Ranking variants of a minibinder against an ArpU family transcriptional regulator

The target is an ArpU family transcriptional regulator from Bacillaceae, or possibly one domain of it.

Target sequence: MSIELKLPEIDKKQTRLKVEEVIETYRLYLLTIPEERLPKITATYSLVPPANTNSFYSATEDLAIKAVDEERKRVRFVEWFTKAINRLAPKEREALYLRYLDEEELFDYEVYNSLGMSESYYHQKFKPRLLLKLAMALNIAIYKDME

Starting minibinder sequence: PSKEEAKEMAKDILRELMNMHPDSEAMQFAIKDLIALIDADAPRKDLLQQAQMFKYFLEDQLEEDADDLDEEDREEAIELVKEFFSTLKEYLDQ

This is the structural model for those sequences.
Amino acid sequence: MSIELKLPEIDKKQTRLKVEEVIETYRLYLLTIPEERLPKITATYSLVPPANTNSFYSATEDLAIKAVDEERKRVRFVEWFTKAINRLAPKEREALYLRYLDEEELFDYEVYNSLGMSESYYHQKFKPRLLLKLAMALNIAIYKDME
Amino acid sequence: PSKEEAKEMAKDILRELMNMHPDSEAMQFAIKDLIALIDADAPRKDLLQQAQMFKYFLEDQLEEDADDLDEEDREEAIELVKEFFSTLKEYLDQ
Repeated sequence: MSIELKLPEIDKKQTRLKVEEVIETYRLYLLTIPEERLPKITATYSLVPPANTNSFYSATEDLAIKAVDEERKRVRFVEWFTKAINRLAPKEREALYLRYLDEEELFDYEVYNSLGMSESYYHQKFKPRLLLKLAMALNIAIYKDME
Repeated sequence: PSKEEAKEMAKDILRELMNMHPDSEAMQFAIKDLIALIDADAPRKDLLQQAQMFKYFLEDQLEEDADDLDEEDREEAIELVKEFFSTLKEYLDQ
């Protein structure tokens, strides 16, 4: 579409790479949060060696404060990403789950076969749109330098 | 049109485009963010970046609608989009 306003070009390749990096971080946080939240955090806290207590009380207390702070950051990240997922259409959420979030992590051909899409449609339209929708919802799109 | 008139015209066109795509959450999200930036008189760079994201999703939406909309409705949407970008340019250049 020809328009009268010069717009900055989205770096589609770098944006997709960034989105995939963020998806992987989300996947890792989902796998670890139940083990680190309530019962696992308590168990991890109980596993803090007496040596840390022997060294310095403030050092032990400082480590506990940092562990809580990191968990809060992980929870905030998960909430932020989950809101973006909820803005996707149902087929897009299912594709995201199958390709990136499921323990088995299906290959692309398994995903588009499972969803009843052609290879061409999936690769040329569906997946690029899905990833760019995520980039928009997360506000992480990368723009090319304007030179 | 004055800068303030162009600002309000741009938002009105975006609202009309939003109403034409009620089932596209990507379009709804992109348009609402763009309206908010215009309302806030956001810096040119921020507006142009959001406008580029809007244009991307619009072009993708128009391709998907090609099988579902008649030619008159598609042409109307395209003309509204051209009017929006022309109006946004008037707003930004003042």

Every structure and outcome here comes from computation, so the verdicts reflect predicted interfaces and not measured affinities.

1. The first step is Q49K, in binder helix 3, where Gln49 rests against the target's Tyr143 and makes a backbone hydrogen bond with it. The edit is predicted to improve binding, so this variant becomes the parent, the best design so far and the base for further edits. Lys49 stays against Tyr143 without the hydrogen bond. Its long, charge-tipped chain may suit a partly exposed aromatic ring, though the contacts alone don't explain the gain.

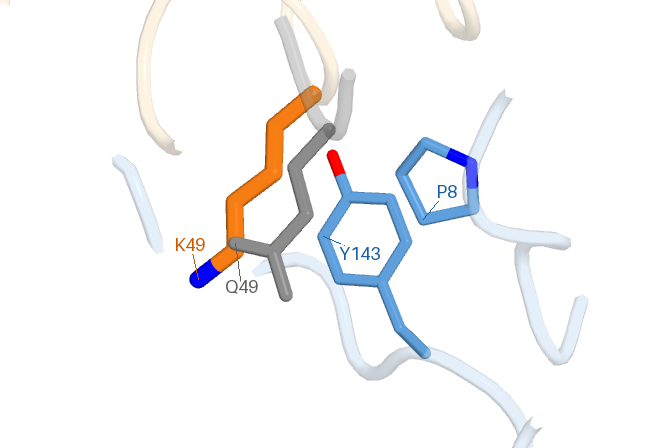
Q49K near target Pro8 and Tyr143, with the old side chain in gray, the new one in orange and target residues in blue. Throughout, dashed lines are the polar contacts of just the one model drawn; a bond that most other predictions lack is treated as absent in the text.

2. A26E changes a helix 2 alanine that has no consistent contact with the target. It is predicted to impair binding, and the parent keeps Ala26. Glu26 forms a salt bridge with target Lys133 but also lands near target Glu92. Repulsion between the acids, perhaps with the cost of fitting a larger side chain, probably outweighs the new pairing.

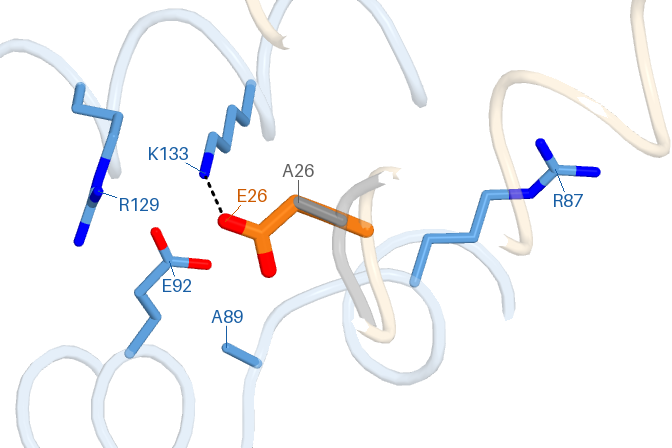
A26E, with the old binder overlaid on the new pose, near target Arg87, Glu92 and Lys133.

3. In helix 3, L48Y replaces a leucine that lies against target Leu5 and Pro8. The prediction is that this greatly impairs binding, so Leu48 stays. The variant cannot be placed reliably on the target, which leaves no new contacts to interpret. One plausible reading is that a rigid, bulky ring fits poorly where an aliphatic chain sat.

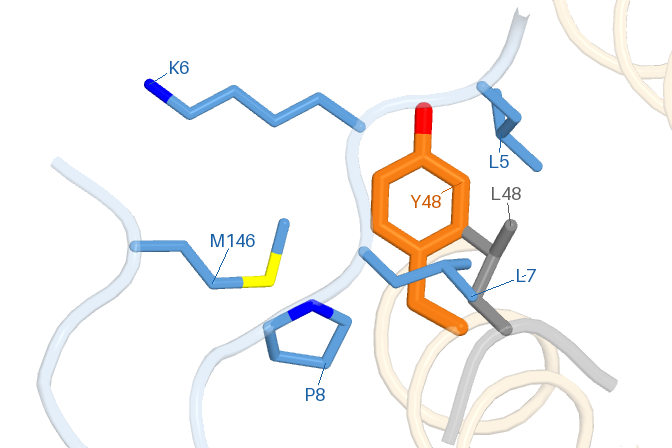
L48Y beside target Leu5, Leu7, Pro8 and Met146.

4. Q52L is one helical turn along, where the parent's Gln52 touches target Leu7. Binding is predicted to improve, and the edit joins Q49K in the parent. Leu52 keeps Leu7 and also reaches target Pro8, Ile10 and Met136. These neighbors are all nonpolar, so a compact hydrocarbon side chain likely suits them better than an amide, which gives up hydrogen bonds to water when buried.

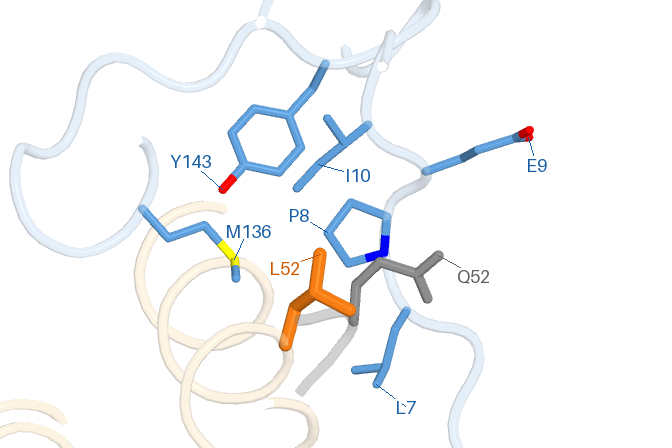
Q52L among target Leu7, Pro8, Ile10 and Met136.

5. L92K alters a helix 4 leucine in contact with target Leu5. This step is predicted to impair binding and is not carried forward. Lys92 finds no lasting partner on the target. The charged side chain presumably prefers solvent, taking away part of the hydrophobic cover around Leu5.

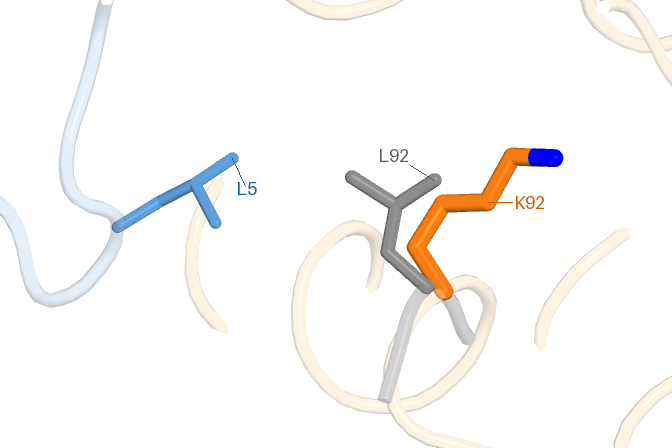
L92K and target Leu5.

6. E59T removes the helix 3 glutamate that forms a salt bridge with target Arg129. Because it is predicted to impair binding, the parent retains Glu59. Thr59 only grazes Arg129, and binder Tyr56 loses its backbone hydrogen bond with that arginine, while binder Lys82 picks up target Met1. A short, neutral side chain seems to lack both the reach and the charge to hold the arginine.

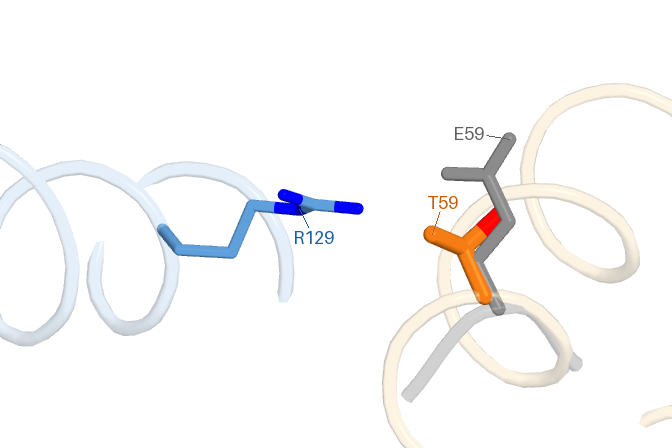
E59T and target Arg129.

7. K49F puts an aromatic ring in place of the binder lysine, which in the current parent lies along target Tyr143 and Met146. It is predicted to impair binding severely, and Lys49 remains. No dependable bound arrangement emerges, so contacts cannot supply the reason. Phenylalanine next to tyrosine might suggest ring stacking, but this site may need the lysine's flexibility or its charged end.

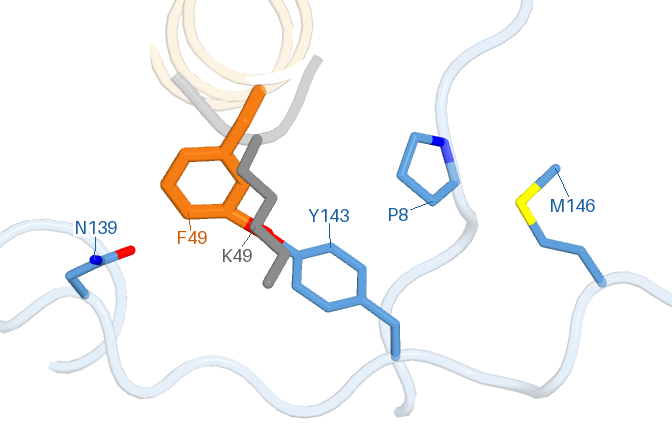
K49F near target Pro8, Asn139, Tyr143 and Met146.

8. F57V shrinks a helix 3 side chain that presses against target Arg87 and Lys133. This is predicted to improve binding greatly, and Val57 enters the parent. The valine itself only brushes Lys133, but other contacts change. Binder Glu25 gains a salt bridge with target Arg93, binder Phe29 reaches target Asn86, and binder Met53 trades target Ala137 for Lys133. The likely explanation is that the ring acts as a wedge, and removing it lets helices 2 and 3 settle against the target.

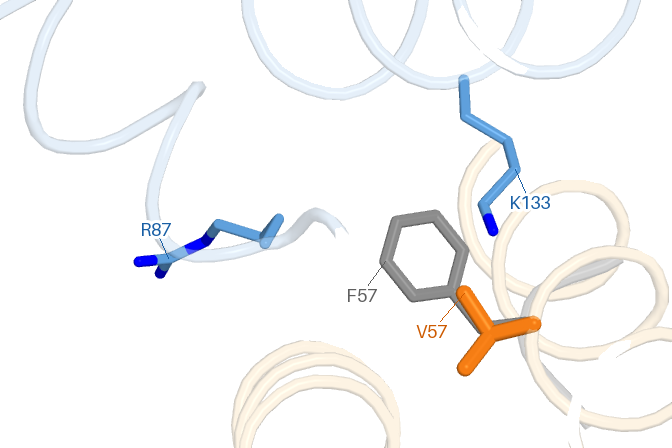
F57V beside target Arg87 and Lys133.

9. K49L swaps the binder lysine touching target Tyr143 and Met146 for a branched, nonpolar residue. The swap is predicted to impair binding sharply and is dropped. Leu49 keeps Tyr143 but not Met146, and the binder shifts on the target. Its Tyr56 and Leu62 now meet target Lys12 and Met1, respectively, while its Glu25 leaves target Arg93 and its Phe29 leaves target Asn86 and Arg87. As with phenylalanine, a hydrophobic group appears to be a poor substitute for a long chain with a charged tip.

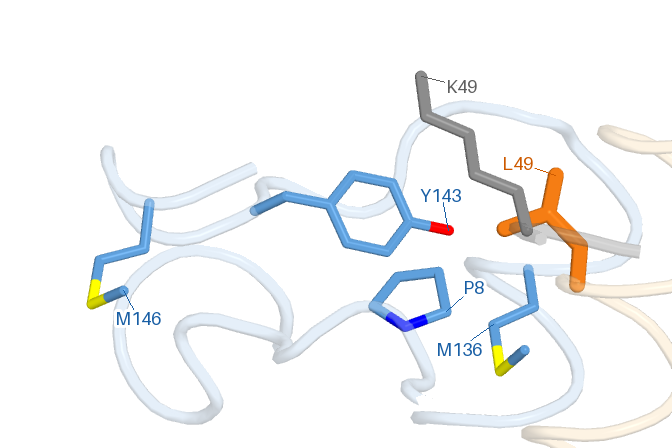
K49L near target Pro8, Met136, Tyr143 and Met146.

10. L52W enlarges the binder leucine nestled among target Leu7, Pro8, Ile10 and Met136. Binding is predicted to be heavily impaired, so the parent keeps Leu52. Trp52 still touches Leu7, Pro8 and Ile10, but meets target Leu132 instead of Met136. Binder Tyr56 also loses Met136, and helix 2 loses its links to target Arg93 and Asn86. The indole is probably too big for this patch and pushes other parts of the interface apart.

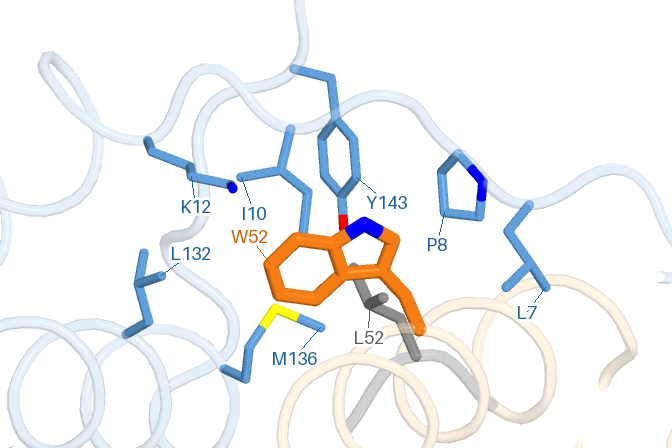
L52W among target Leu7, Pro8, Ile10, Leu132 and Met136.

11. K49M keeps a long, unbranched chain where binder Lys49 meets target Tyr143 and Met146, but removes the charge. It is predicted to impair binding by a wide margin, leaving the parent unchanged. Met49 holds on to Tyr143 alone, and binder Phe85 loses target Leu7. Methionine is close to lysine in shape, so flexibility is evidently not enough. With all three nonpolar replacements faring badly and glutamine ranking below lysine, the charged end looks important, although no salt bridge is seen to account for it.

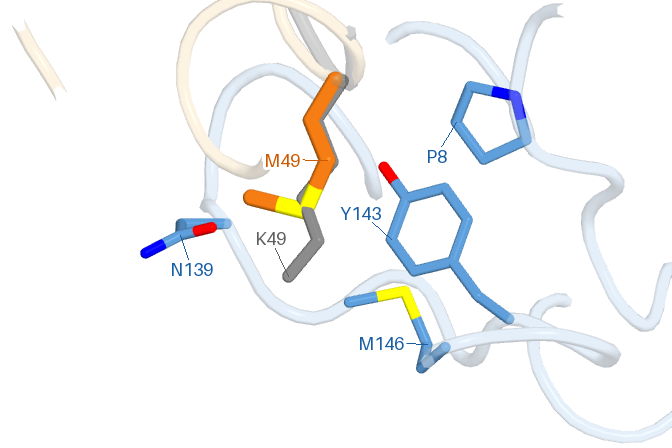
K49M near target Pro8, Asn139, Tyr143 and Met146.

12. L48M puts methionine where binder Leu48 contacts target Leu5 and Pro8. Predicted binding is about the same, and the parent keeps its leucine. Met48 preserves those contacts and adds target Leu7, to no clear benefit. Set beside L48Y, this suggests that the site accepts nonpolar chains of roughly leucine's size more readily than a large ring.

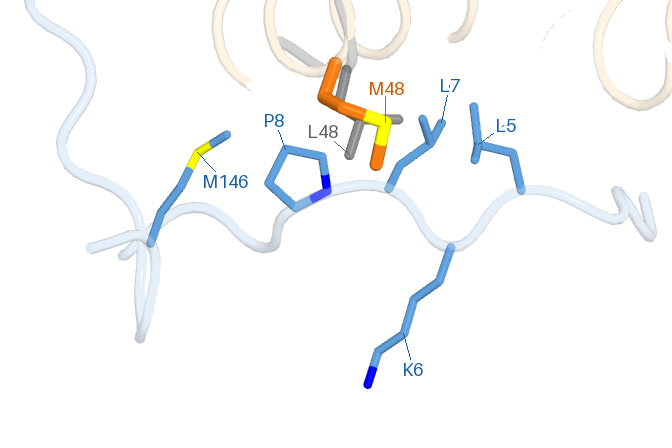
L48M beside target Leu5, Leu7, Pro8 and Met146.

13. F29E introduces an acid in helix 2, where Phe29 leans on target Asn86 and Arg87. The step is predicted to impair binding, so Phe29 is retained. Glu29 still touches Arg87 but forms no salt bridge and loses Asn86, while binder Phe85 comes away from target Leu7. A nearby arginine does not guarantee a useful charge pair, and here the broad face of a ring probably offers it a better surface.

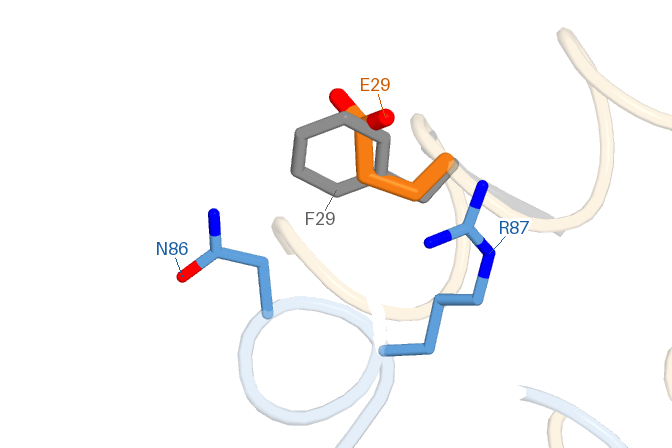
F29E beside target Asn86 and Arg87.

14. M9Q is in helix 1, where Met9 makes no regular contact with the target. The edit leaves predicted binding essentially unchanged and is not adopted. Gln9 does not engage the target either, as expected for a position outside the interface.

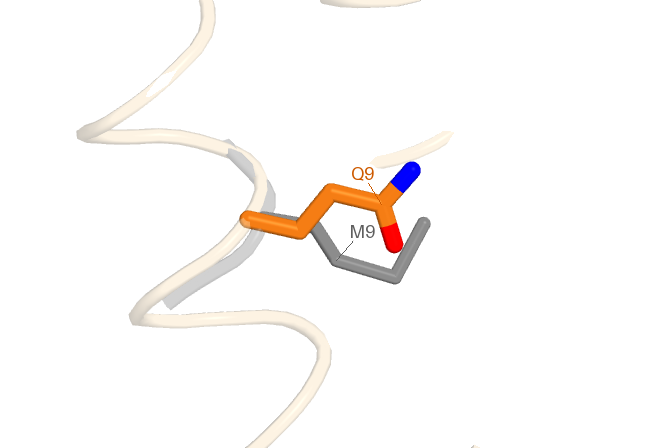
M9Q, with no target residue close enough to be drawn.

15. F85Y adds a hydroxyl to the helix 4 ring that sits against target Ile3, Leu5 and Leu7. It is predicted neither to improve nor to impair binding appreciably, and Phe85 stays. Tyr85 touches the same residues. The ring likely does the work in both versions, with the hydroxyl tolerated but finding no evident partner.

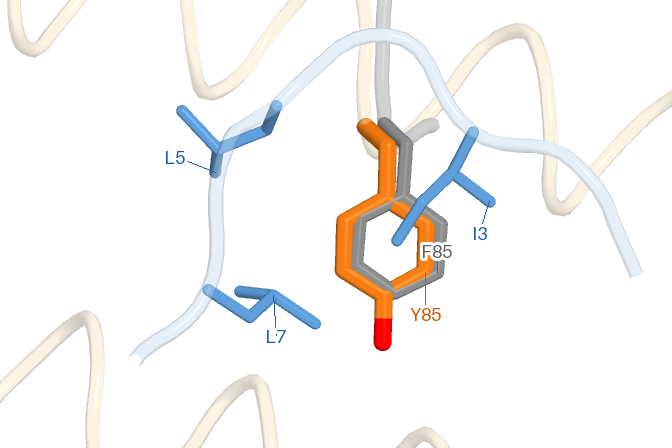
F85Y against target Ile3, Leu5 and Leu7.

16. D60N neutralizes a helix 3 aspartate that forms salt bridges with target Arg129 and Lys133 but also lies near the like-charged target Glu92. The change is predicted to impair binding and is set aside. Asn60 makes only a hydrogen bond to Arg129, and binder Glu59 loses its salt bridge to that residue. Binder Glu63 moves from target Lys125 to Arg129, also touching and hydrogen bonding with target Tyr121. The original charge network seems to be worth more than relief from Glu92.

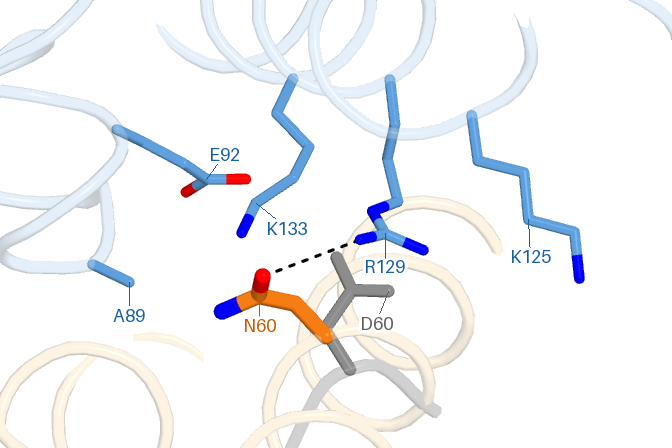
D60N among target Glu92, Lys125, Arg129 and Lys133.

17. A26S adds a hydroxyl to binder Ala26, which in this parent lightly skims target Arg87, Leu88 and Ala89. There is no real change in predicted binding, so the alanine remains. Ser26 makes the same glancing contacts. Together with A26E, this suggests that a small, neutral residue is acceptable here, whereas a longer acid runs into target Glu92.

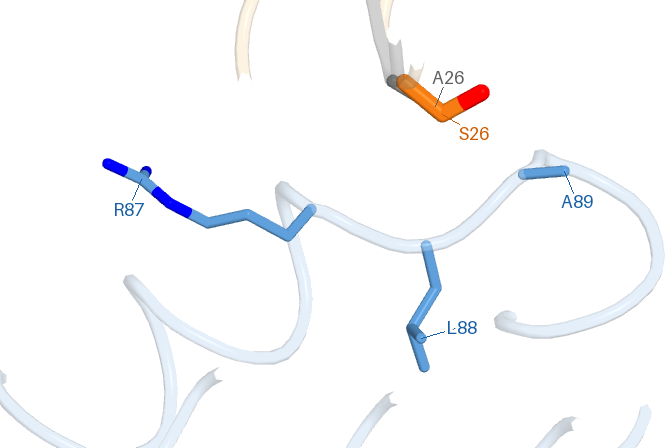
A26S near target Arg87, Leu88 and Ala89.

18. S86K replaces a helix 4 serine that hydrogen bonds with target Glu4. Binding is predicted to hold about level, and the parent keeps Ser86. Lys86 lies against Glu4 without forming a salt bridge. One modest contact has probably been exchanged for another, with little gained from the opposite charges.

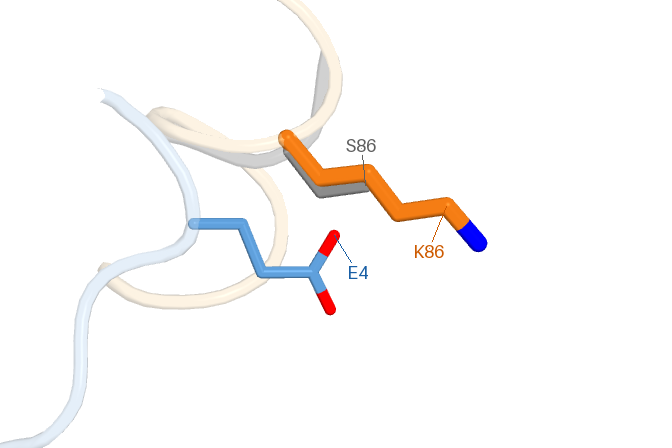
S86K and target Glu4.

The best design overall is Q49K/Q52L/F57V. Together, these edits are predicted to improve binding greatly over the start, and the interface is modelled with confidence.

Final sequence: PSKEEAKEMAKDILRELMNMHPDSEAMQFAIKDLIALIDADAPRKDLLKQALMFKYVLEDQLEEDADDLDEEDREEAIELVKEFFSTLKEYLDQ

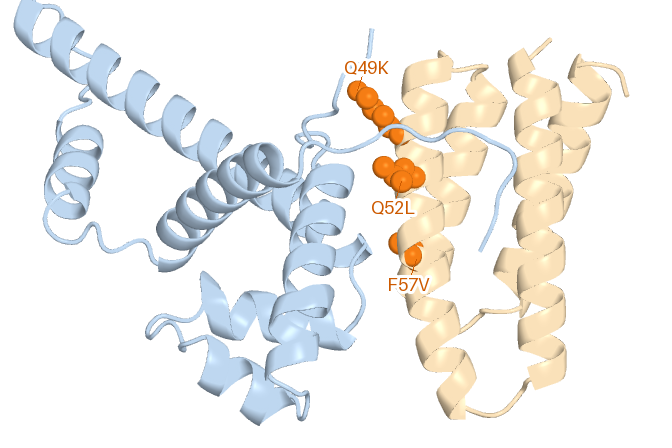
The final complex, with the target in pale blue, the binder in pale orange and the side chains of Q49K/Q52L/F57V as orange spheres.

The predictions favor a binder that cradles the target's N-terminal loop, from Met1 to Ile10, with nonpolar side chains from helices 3 and 4. On the binder, that means leucine at 52, leucine or methionine at 48, phenylalanine or tyrosine at 85, and leucine rather than lysine at 92. Binder Ile78, Val81 and Leu88 line the same surface, though no step tests them. Size matters as well as hydrophobicity, since tyrosine at 48 and tryptophan at 52 are both strongly disfavored.

Against the target helix bearing Lys125, Arg129 and Lys133, the predictions favor acids at binder positions 59 and 60, with the untested Glu63 extending the network. They also prefer valine to phenylalanine at 57, phenylalanine to glutamate at 29, and a small, neutral residue at 26. At binder position 49, beside target Tyr143 and Met146, lysine is the best residue tried. The things to avoid are nonpolar replacements for that lysine, large rings at 48, 52 or 57, loss of the acids facing target Arg129, and an added acid at 26 near target Glu92.